Side-chain changes in a nanobody against a bacteriophage protein

The target was a bacteriophage protein from Burkholderiaceae: MKIPGIEVGAVDPSWRMRTRPWLDMKTLKPVYSIEVREPEKKVWANIYTKDKGLMRFKTEQEAKAFFDGLKEKHHG

The starting nanobody, numbered sequentially along its chain, was: EVQLVESGGGLVQPGGSLTLSCAASGSTFSIDSMAWYRQAPGKKRELVAEIRGDGKTLYMDSVKGRFTISRDNAKNSVYLQMNSLRAEDTAVYYCAAGEYDGEYSAFLHWGQGTLVTVSS

All structures and outcomes here were computed from predicted binding interfaces, not measured.

The first trial made the change Leu58Val in the binder's CDR2. By the model's reckoning, the variant was a stronger binder than the start. The starting design could not be placed reliably on the target, whereas Val58 rested against the target's Met25 and Leu28. A shorter branched side chain may have fitted these hydrophobic neighbours better. This variant became the baseline, the design to which further changes were made.

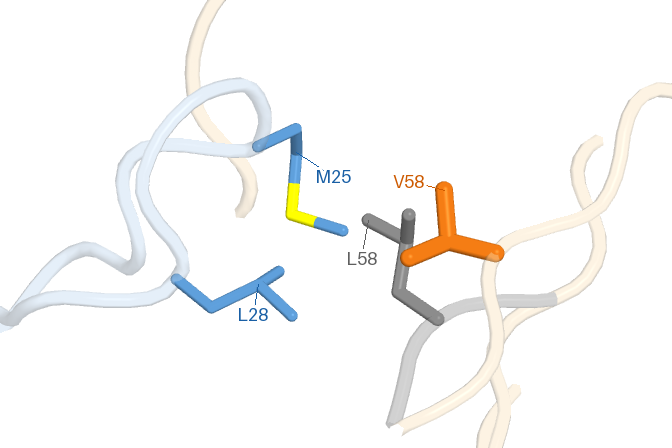
Leu58Val beside Met25 and Leu28, with the old side chain gray, the new one orange and the target's residues blue. Dashes in these pictures mark polar contacts in a single prediction; the text follows the consensus of the predictions, so the two can differ.

Tyr104Ile, in CDR3, was computed to bind far more weakly than the baseline. The tyrosine had lain against the target's Trp22, Leu23, Asp24, Val31 and Arg56, mostly strand residues. With isoleucine, no reliable binding arrangement emerged, suggesting that hydrophobicity alone was not enough here. Tyr104 stayed.

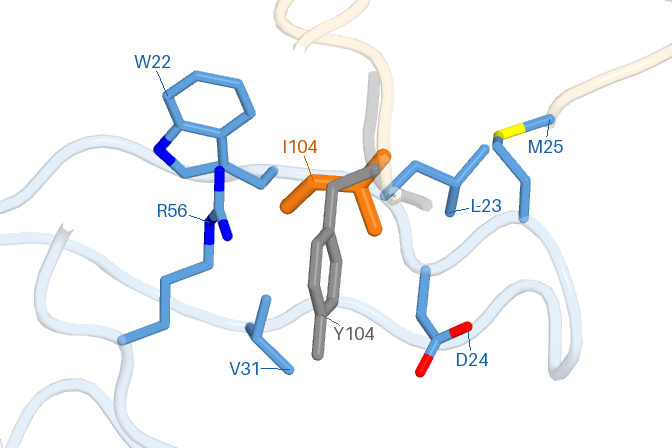
Tyr104Ile laid onto the earlier design's pose, near the target's Trp22, Asp24, Val31 and Arg56.

Scoring Ser105Val, also in CDR3, suggested better binding. Both residues formed a backbone-to-backbone hydrogen bond with the target's Leu23 and touched its Met25. Since the partners were the same, the gain probably came from offering methionine a nonpolar surface in place of a hydroxyl. Val105 joined the baseline.

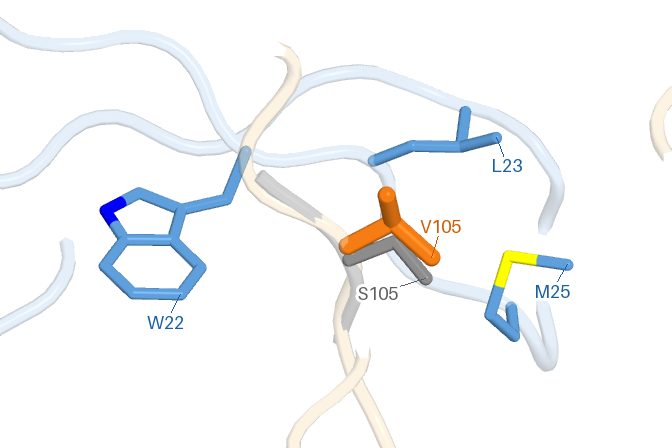
Ser105Val with the target's Trp22, Leu23 and Met25.

Glu99Trp, in CDR3, made a stronger binder by the model's reckoning. Glutamate had touched the target's Lys2 and hydrogen-bonded to the backbone of Ile3. Tryptophan gave up those contacts and lay against Ile3, so covering this hydrophobic loop residue appeared to be worth more than the polar bond. Trp99 was carried forward.

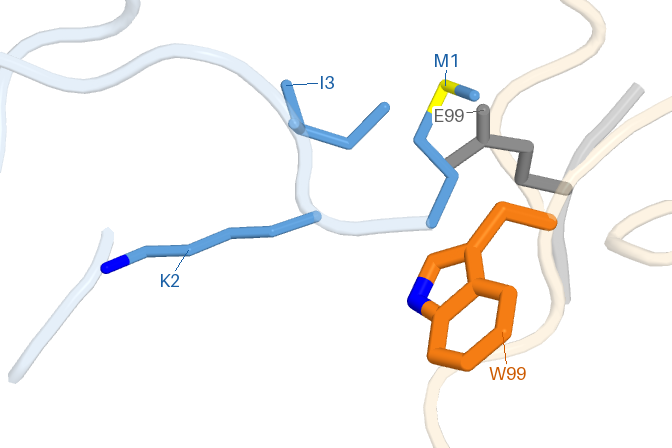
Glu99Trp with the target's Met1, Lys2 and Ile3.

For Tyr104Met, the computation gave weaker binding. Methionine kept tyrosine's contacts with the target's Trp22, Asp24, Val31 and Arg56. Elsewhere, binder Phe29 reached target Met1 and binder Asp101 reached target Trp22, but binder Glu103 came close to the like-charged Asp24. That repulsion, or the loss of a rigid ring, may have outweighed the additions. The change was dropped.

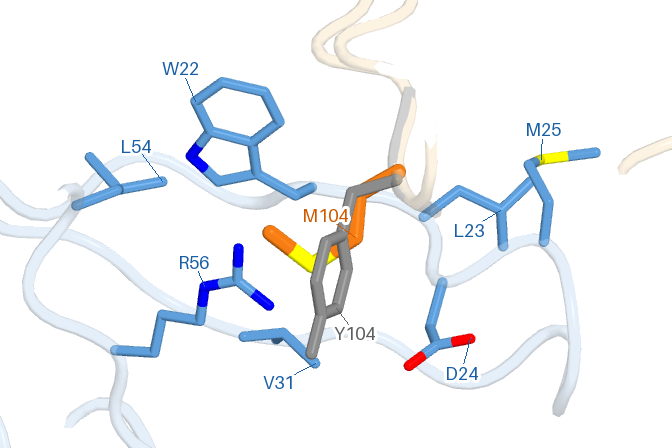
Tyr104Met among the target's Trp22, Asp24, Val31, Leu54 and Arg56.

Scoring Tyr104Trp suggested much poorer binding. Tryptophan met the same target residues as tyrosine and added Leu23, so the contacts alone did not explain the loss. The larger double ring may have fitted the space awkwardly. The baseline kept tyrosine.

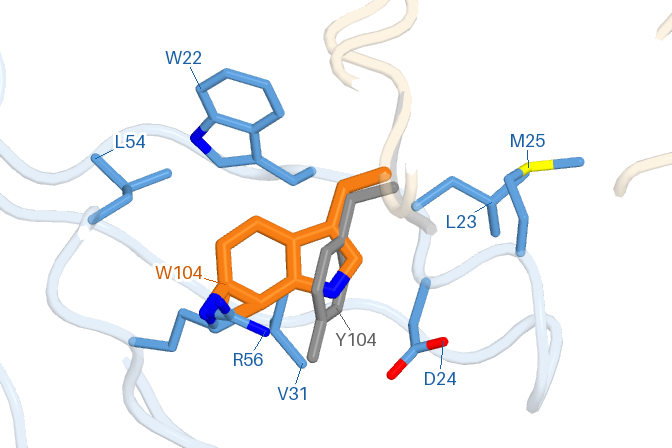
Tyr104Trp among the target's Trp22, Leu23, Asp24, Val31 and Arg56.

The Val105Met variant was, in the model, a far weaker binder and was set aside. The backbone bond to the target's Leu23 and the contact with Met25 survived, but binder Leu47 lost touch with Leu23, and binder Val58 with target Leu28. The longer side chain may have nudged neighbouring parts of the interface apart.

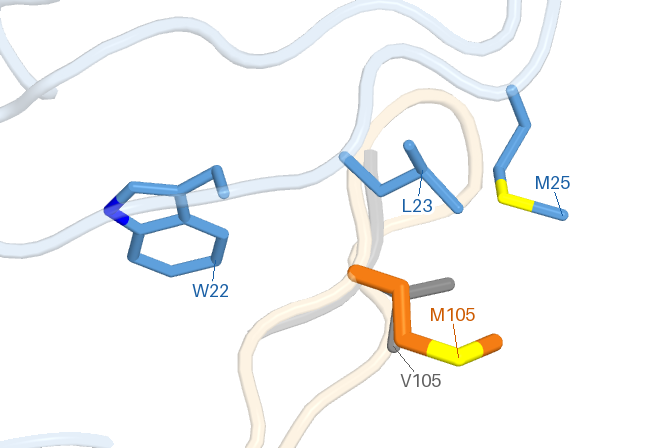
Val105Met with the target's Trp22, Leu23 and Met25.

Asp101Ile, in CDR3, was computed to weaken binding. Aspartate had formed a salt bridge with Arg56 in a target loop, and isoleucine traded it for contact with the target's Trp22. Binder Glu103 also gained contact with target Lys26, and binder Tyr104 a hydrogen bond to Arg56. These apparently did not repay the lost charge pair, and Asp101 stayed.

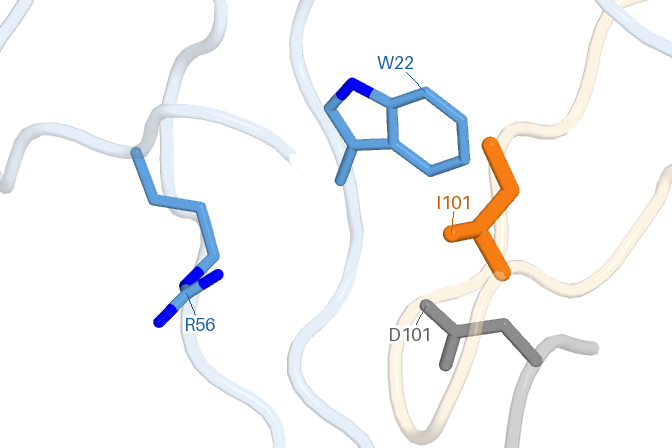
Asp101Ile with the target's Trp22 and Arg56.

Scoring Glu103Gln, in CDR3, suggested essentially unchanged binding. Glutamine preserved the backbone-to-backbone hydrogen bond with the target's Met25, added a hydrogen bond to Asp24 and touched Lys26. The additions brought no clear benefit, perhaps because this position worked mainly through its backbone. The baseline retained Glu103.

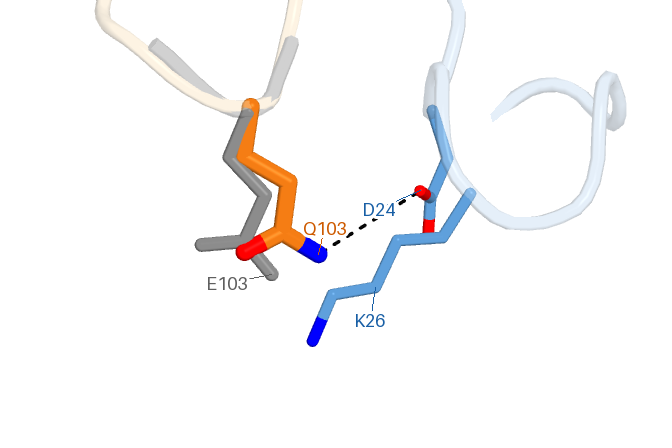
Glu103Gln with the target's Asp24 and Lys26.

Tyr104Glu gave a far weaker binder by the model's reckoning. Where tyrosine had sat against the target's Trp22, Asp24, Val31 and Arg56, the variant had no dependable placement at all. A negative charge may have been unwelcome beside Asp24 and the hydrophobic residues, despite the nearby arginine. The change was discarded.

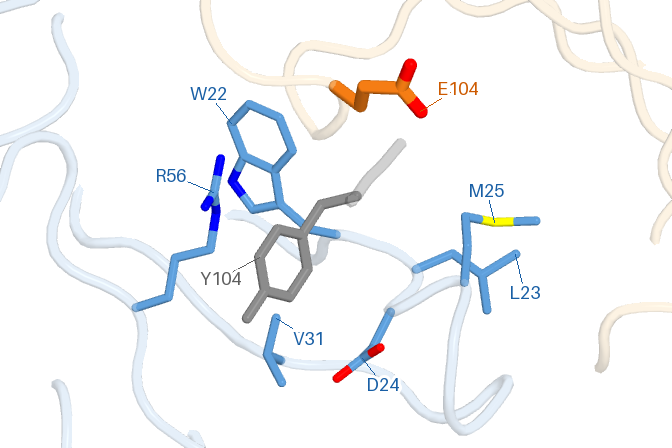
Tyr104Glu laid onto the earlier design's pose, near the target's Trp22, Asp24, Val31 and Arg56.

For Tyr104Thr, computed binding was much weaker. Threonine touched the target's Trp22, Leu23, Asp24 and Arg56 and hydrogen-bonded to the arginine, while binder Asp101 gained contact with Trp22. Tyrosine's contact with target Val31 disappeared, however, suggesting that this short, branched side chain could not span the site. Tyr104 remained.

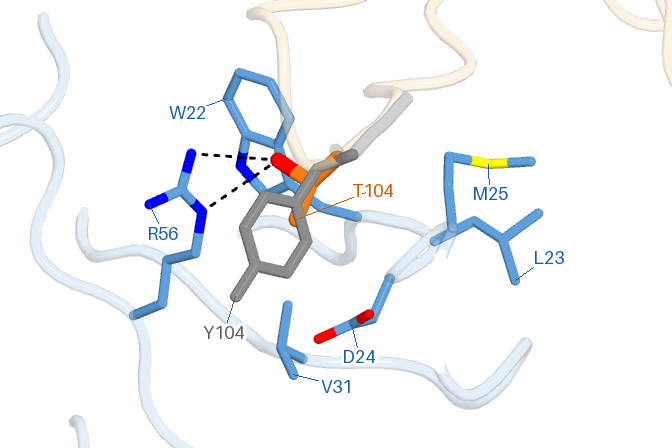
Tyr104Thr among the target's Trp22, Leu23, Asp24, Val31 and Arg56.

Scoring Tyr104Phe suggested binding about equal to the baseline's. Phenylalanine, which is tyrosine without the hydroxyl, kept the contacts with the target's Trp22, Asp24, Val31 and Arg56. The ring therefore seemed to supply most of tyrosine's contribution. With no clear gain, the change was not adopted.

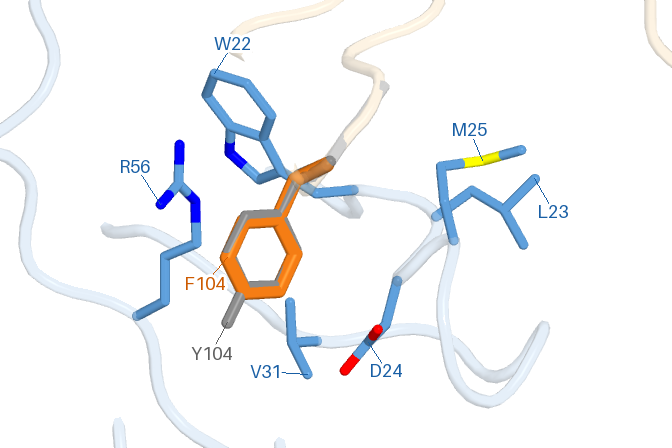
Tyr104Phe among the target's Trp22, Asp24, Val31 and Arg56.

The model judged Tyr100Arg, in CDR3, a stronger binder than the baseline. Tyrosine had rested on the target's Met25, whereas arginine only grazed Ile3 and Met25. Binder Trp99 gained contact with target Pro4, and binder Asp101 with target Trp22 and Arg56. Meanwhile, the binder's Leu47 and Phe107 parted from target Leu23, and its Val58 from target Leu28. The benefit may have come from the loop settling differently, more than from arginine's own contacts. Arg100 entered the baseline.

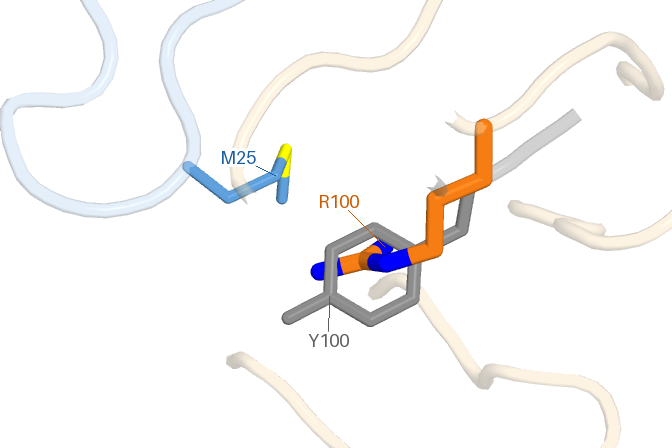
Tyr100Arg with the target's Met25.

Ala106Ser, in CDR3, left computed binding about the same. Alanine had touched the target's Trp22. Serine kept that contact, met Arg20, and hydrogen-bonded to both Arg20 and the backbone of Pro21. Binder Asp101 gained contact with target Ile3 but stopped packing against Arg56. The new hydrogen bonds may only have replaced bonds to water, and Ala106 stayed.

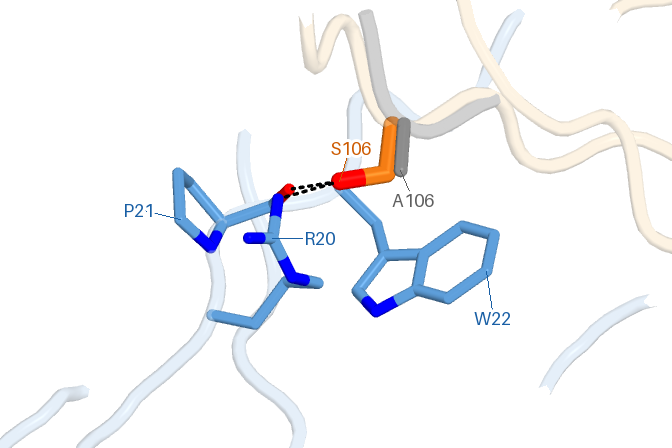
Ala106Ser with the target's Arg20, Pro21 and Trp22.

Scoring Tyr104Lys suggested roughly unchanged binding. Lysine reached the target's Trp22, Asp24, Val31 and Arg56, as tyrosine had, and added a salt bridge to Asp24. Its long carbon chain plausibly spanned the site while the charge pair made up for the missing ring, a compensation unavailable to methionine. The baseline was left as it was.

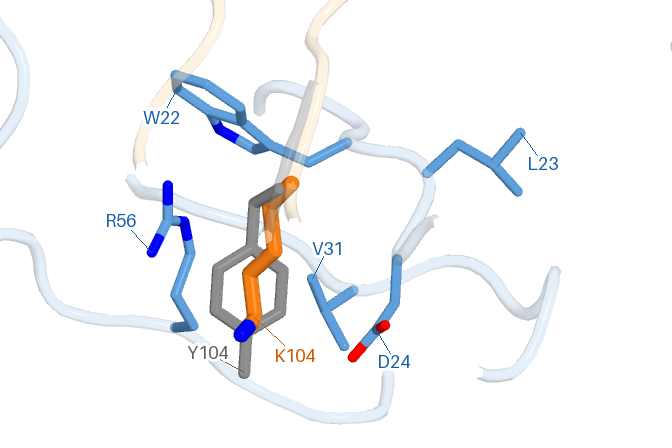
Tyr104Lys among the target's Trp22, Asp24, Val31 and Arg56.

By the model's reckoning, the Trp99Ile variant was a weaker binder. In this baseline, tryptophan covered the target's Ile3, Pro4, Arg20 and Trp22, while isoleucine reached only Ile3 and Trp22. Binder Leu47 regained target Leu23, but binder Asp101 lost its packing against target Arg56. The broad ring seemed better able to bridge the target's loop and strand, and it was retained.

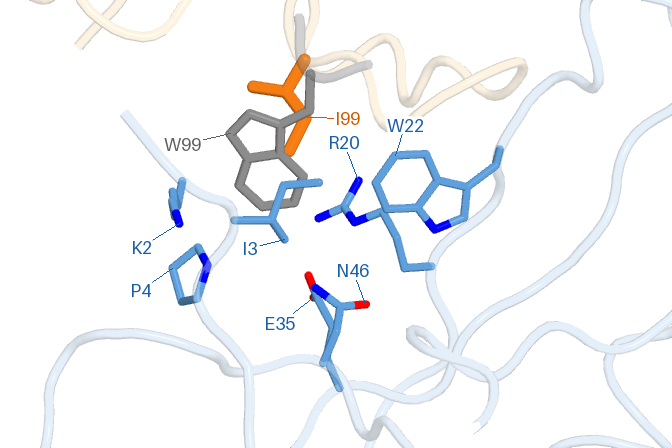
Trp99Ile with the target's Ile3, Pro4, Arg20 and Trp22.

Leu108Asp, in CDR3, was computed to bind far more weakly. Leucine had leaned on the target's Arg20, and aspartate formed a salt bridge with it instead. Packing was also lost between binder Trp99 and target Pro4, and between binder Asp101 and target Arg56. Arginine offers a carbon stem as well as a charge, and nonpolar contact may have mattered more here. Leu108 stayed.

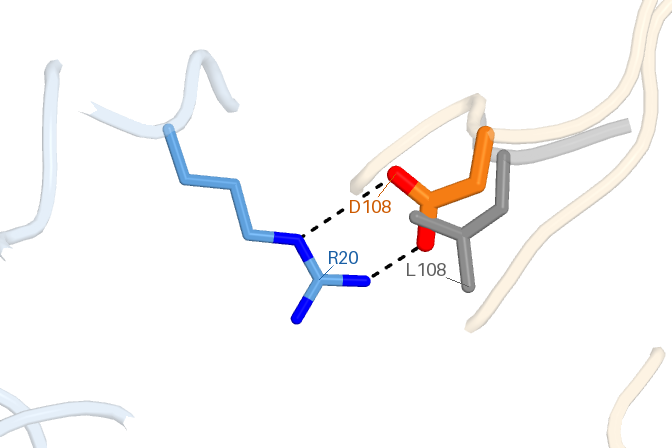
Leu108Asp with the target's Arg20.

Scoring Ala106Tyr suggested far poorer binding. Tyrosine kept alanine's contact with the target's Trp22 and both touched and hydrogen-bonded to Arg20, but binder Leu108 lost its hold on that arginine. The bulky ring may have crowded out a useful neighbour, which the small serine had not done. The change was rejected.

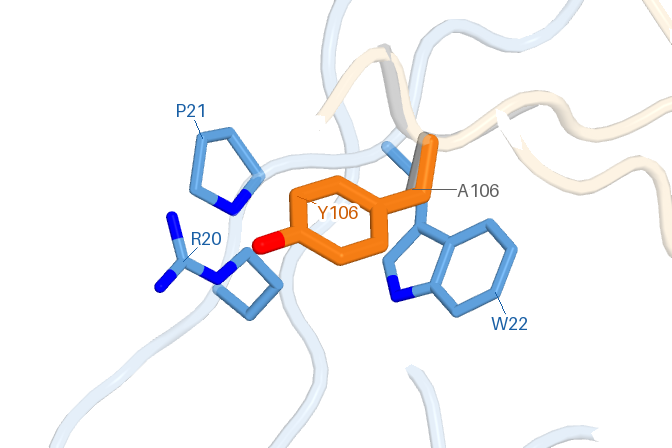
Ala106Tyr with the target's Arg20, Pro21 and Trp22.

The model rated Val105Ile a weaker binder than the baseline. Isoleucine preserved the backbone bond to the target's Leu23 and the contact with Met25, but Glu50 in the binder's CDR2 no longer touched Met25. As with methionine at this position, extra bulk seemed to cost contact elsewhere. Val105 was kept.

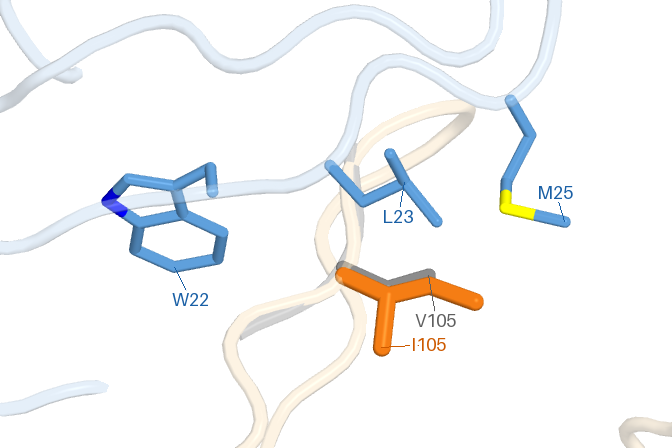
Val105Ile with the target's Trp22, Leu23 and Met25.

The best design overall combined Leu58Val, Glu99Trp, Tyr100Arg and Ser105Val. It had a confidently modelled interface and was predicted to bind far better than the start. Its sequence was: EVQLVESGGGLVQPGGSLTLSCAASGSTFSIDSMAWYRQAPGKKRELVAEIRGDGKTVYMDSVKGRFTISRDNAKNSVYLQMNSLRAEDTAVYYCAAGWRDGEYVAFLHWGQGTLVTVSS

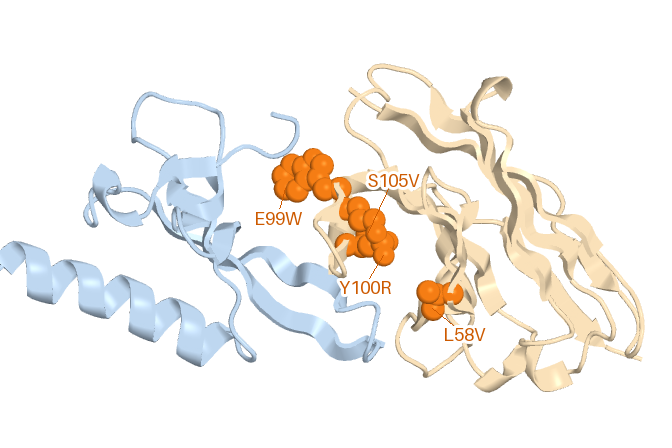
The final complex, with the target pale blue, the binder pale orange and the side chains that differ from the start as orange spheres.

The predictions favored an interface carried mainly by the binder's CDR3, with the backbones of positions 103 and 105 hydrogen-bonded to the target's Met25 and Leu23, and with Glu50 and Val58 of CDR2 also resting on Met25. Valine suited this region, outranking leucine at binder position 58 and serine, isoleucine and methionine at 105. Position 103 accepted either glutamate or glutamine.

At binder position 104, facing the target's Trp22, Asp24, Val31 and Arg56, the predictions preferred a single aromatic ring, or a lysine able to pair with Asp24. They also favored a broad tryptophan at 99, arginine over tyrosine at 100, aspartate at 101 to pair with target Arg56, a small alanine or serine at 106, and leucine at 108 against target Arg20.

The changes to avoid, by these predictions, were extra bulk at 105, a large ring at 106, an acid at 99, 104 or 108, and loss of the salt bridge at 101. Short branched residues, methionine and tryptophan also fared poorly at 104. An added hydrogen bond or salt bridge did not by itself improve predicted binding, and this target appeared to favor side chains sized to fit their sites.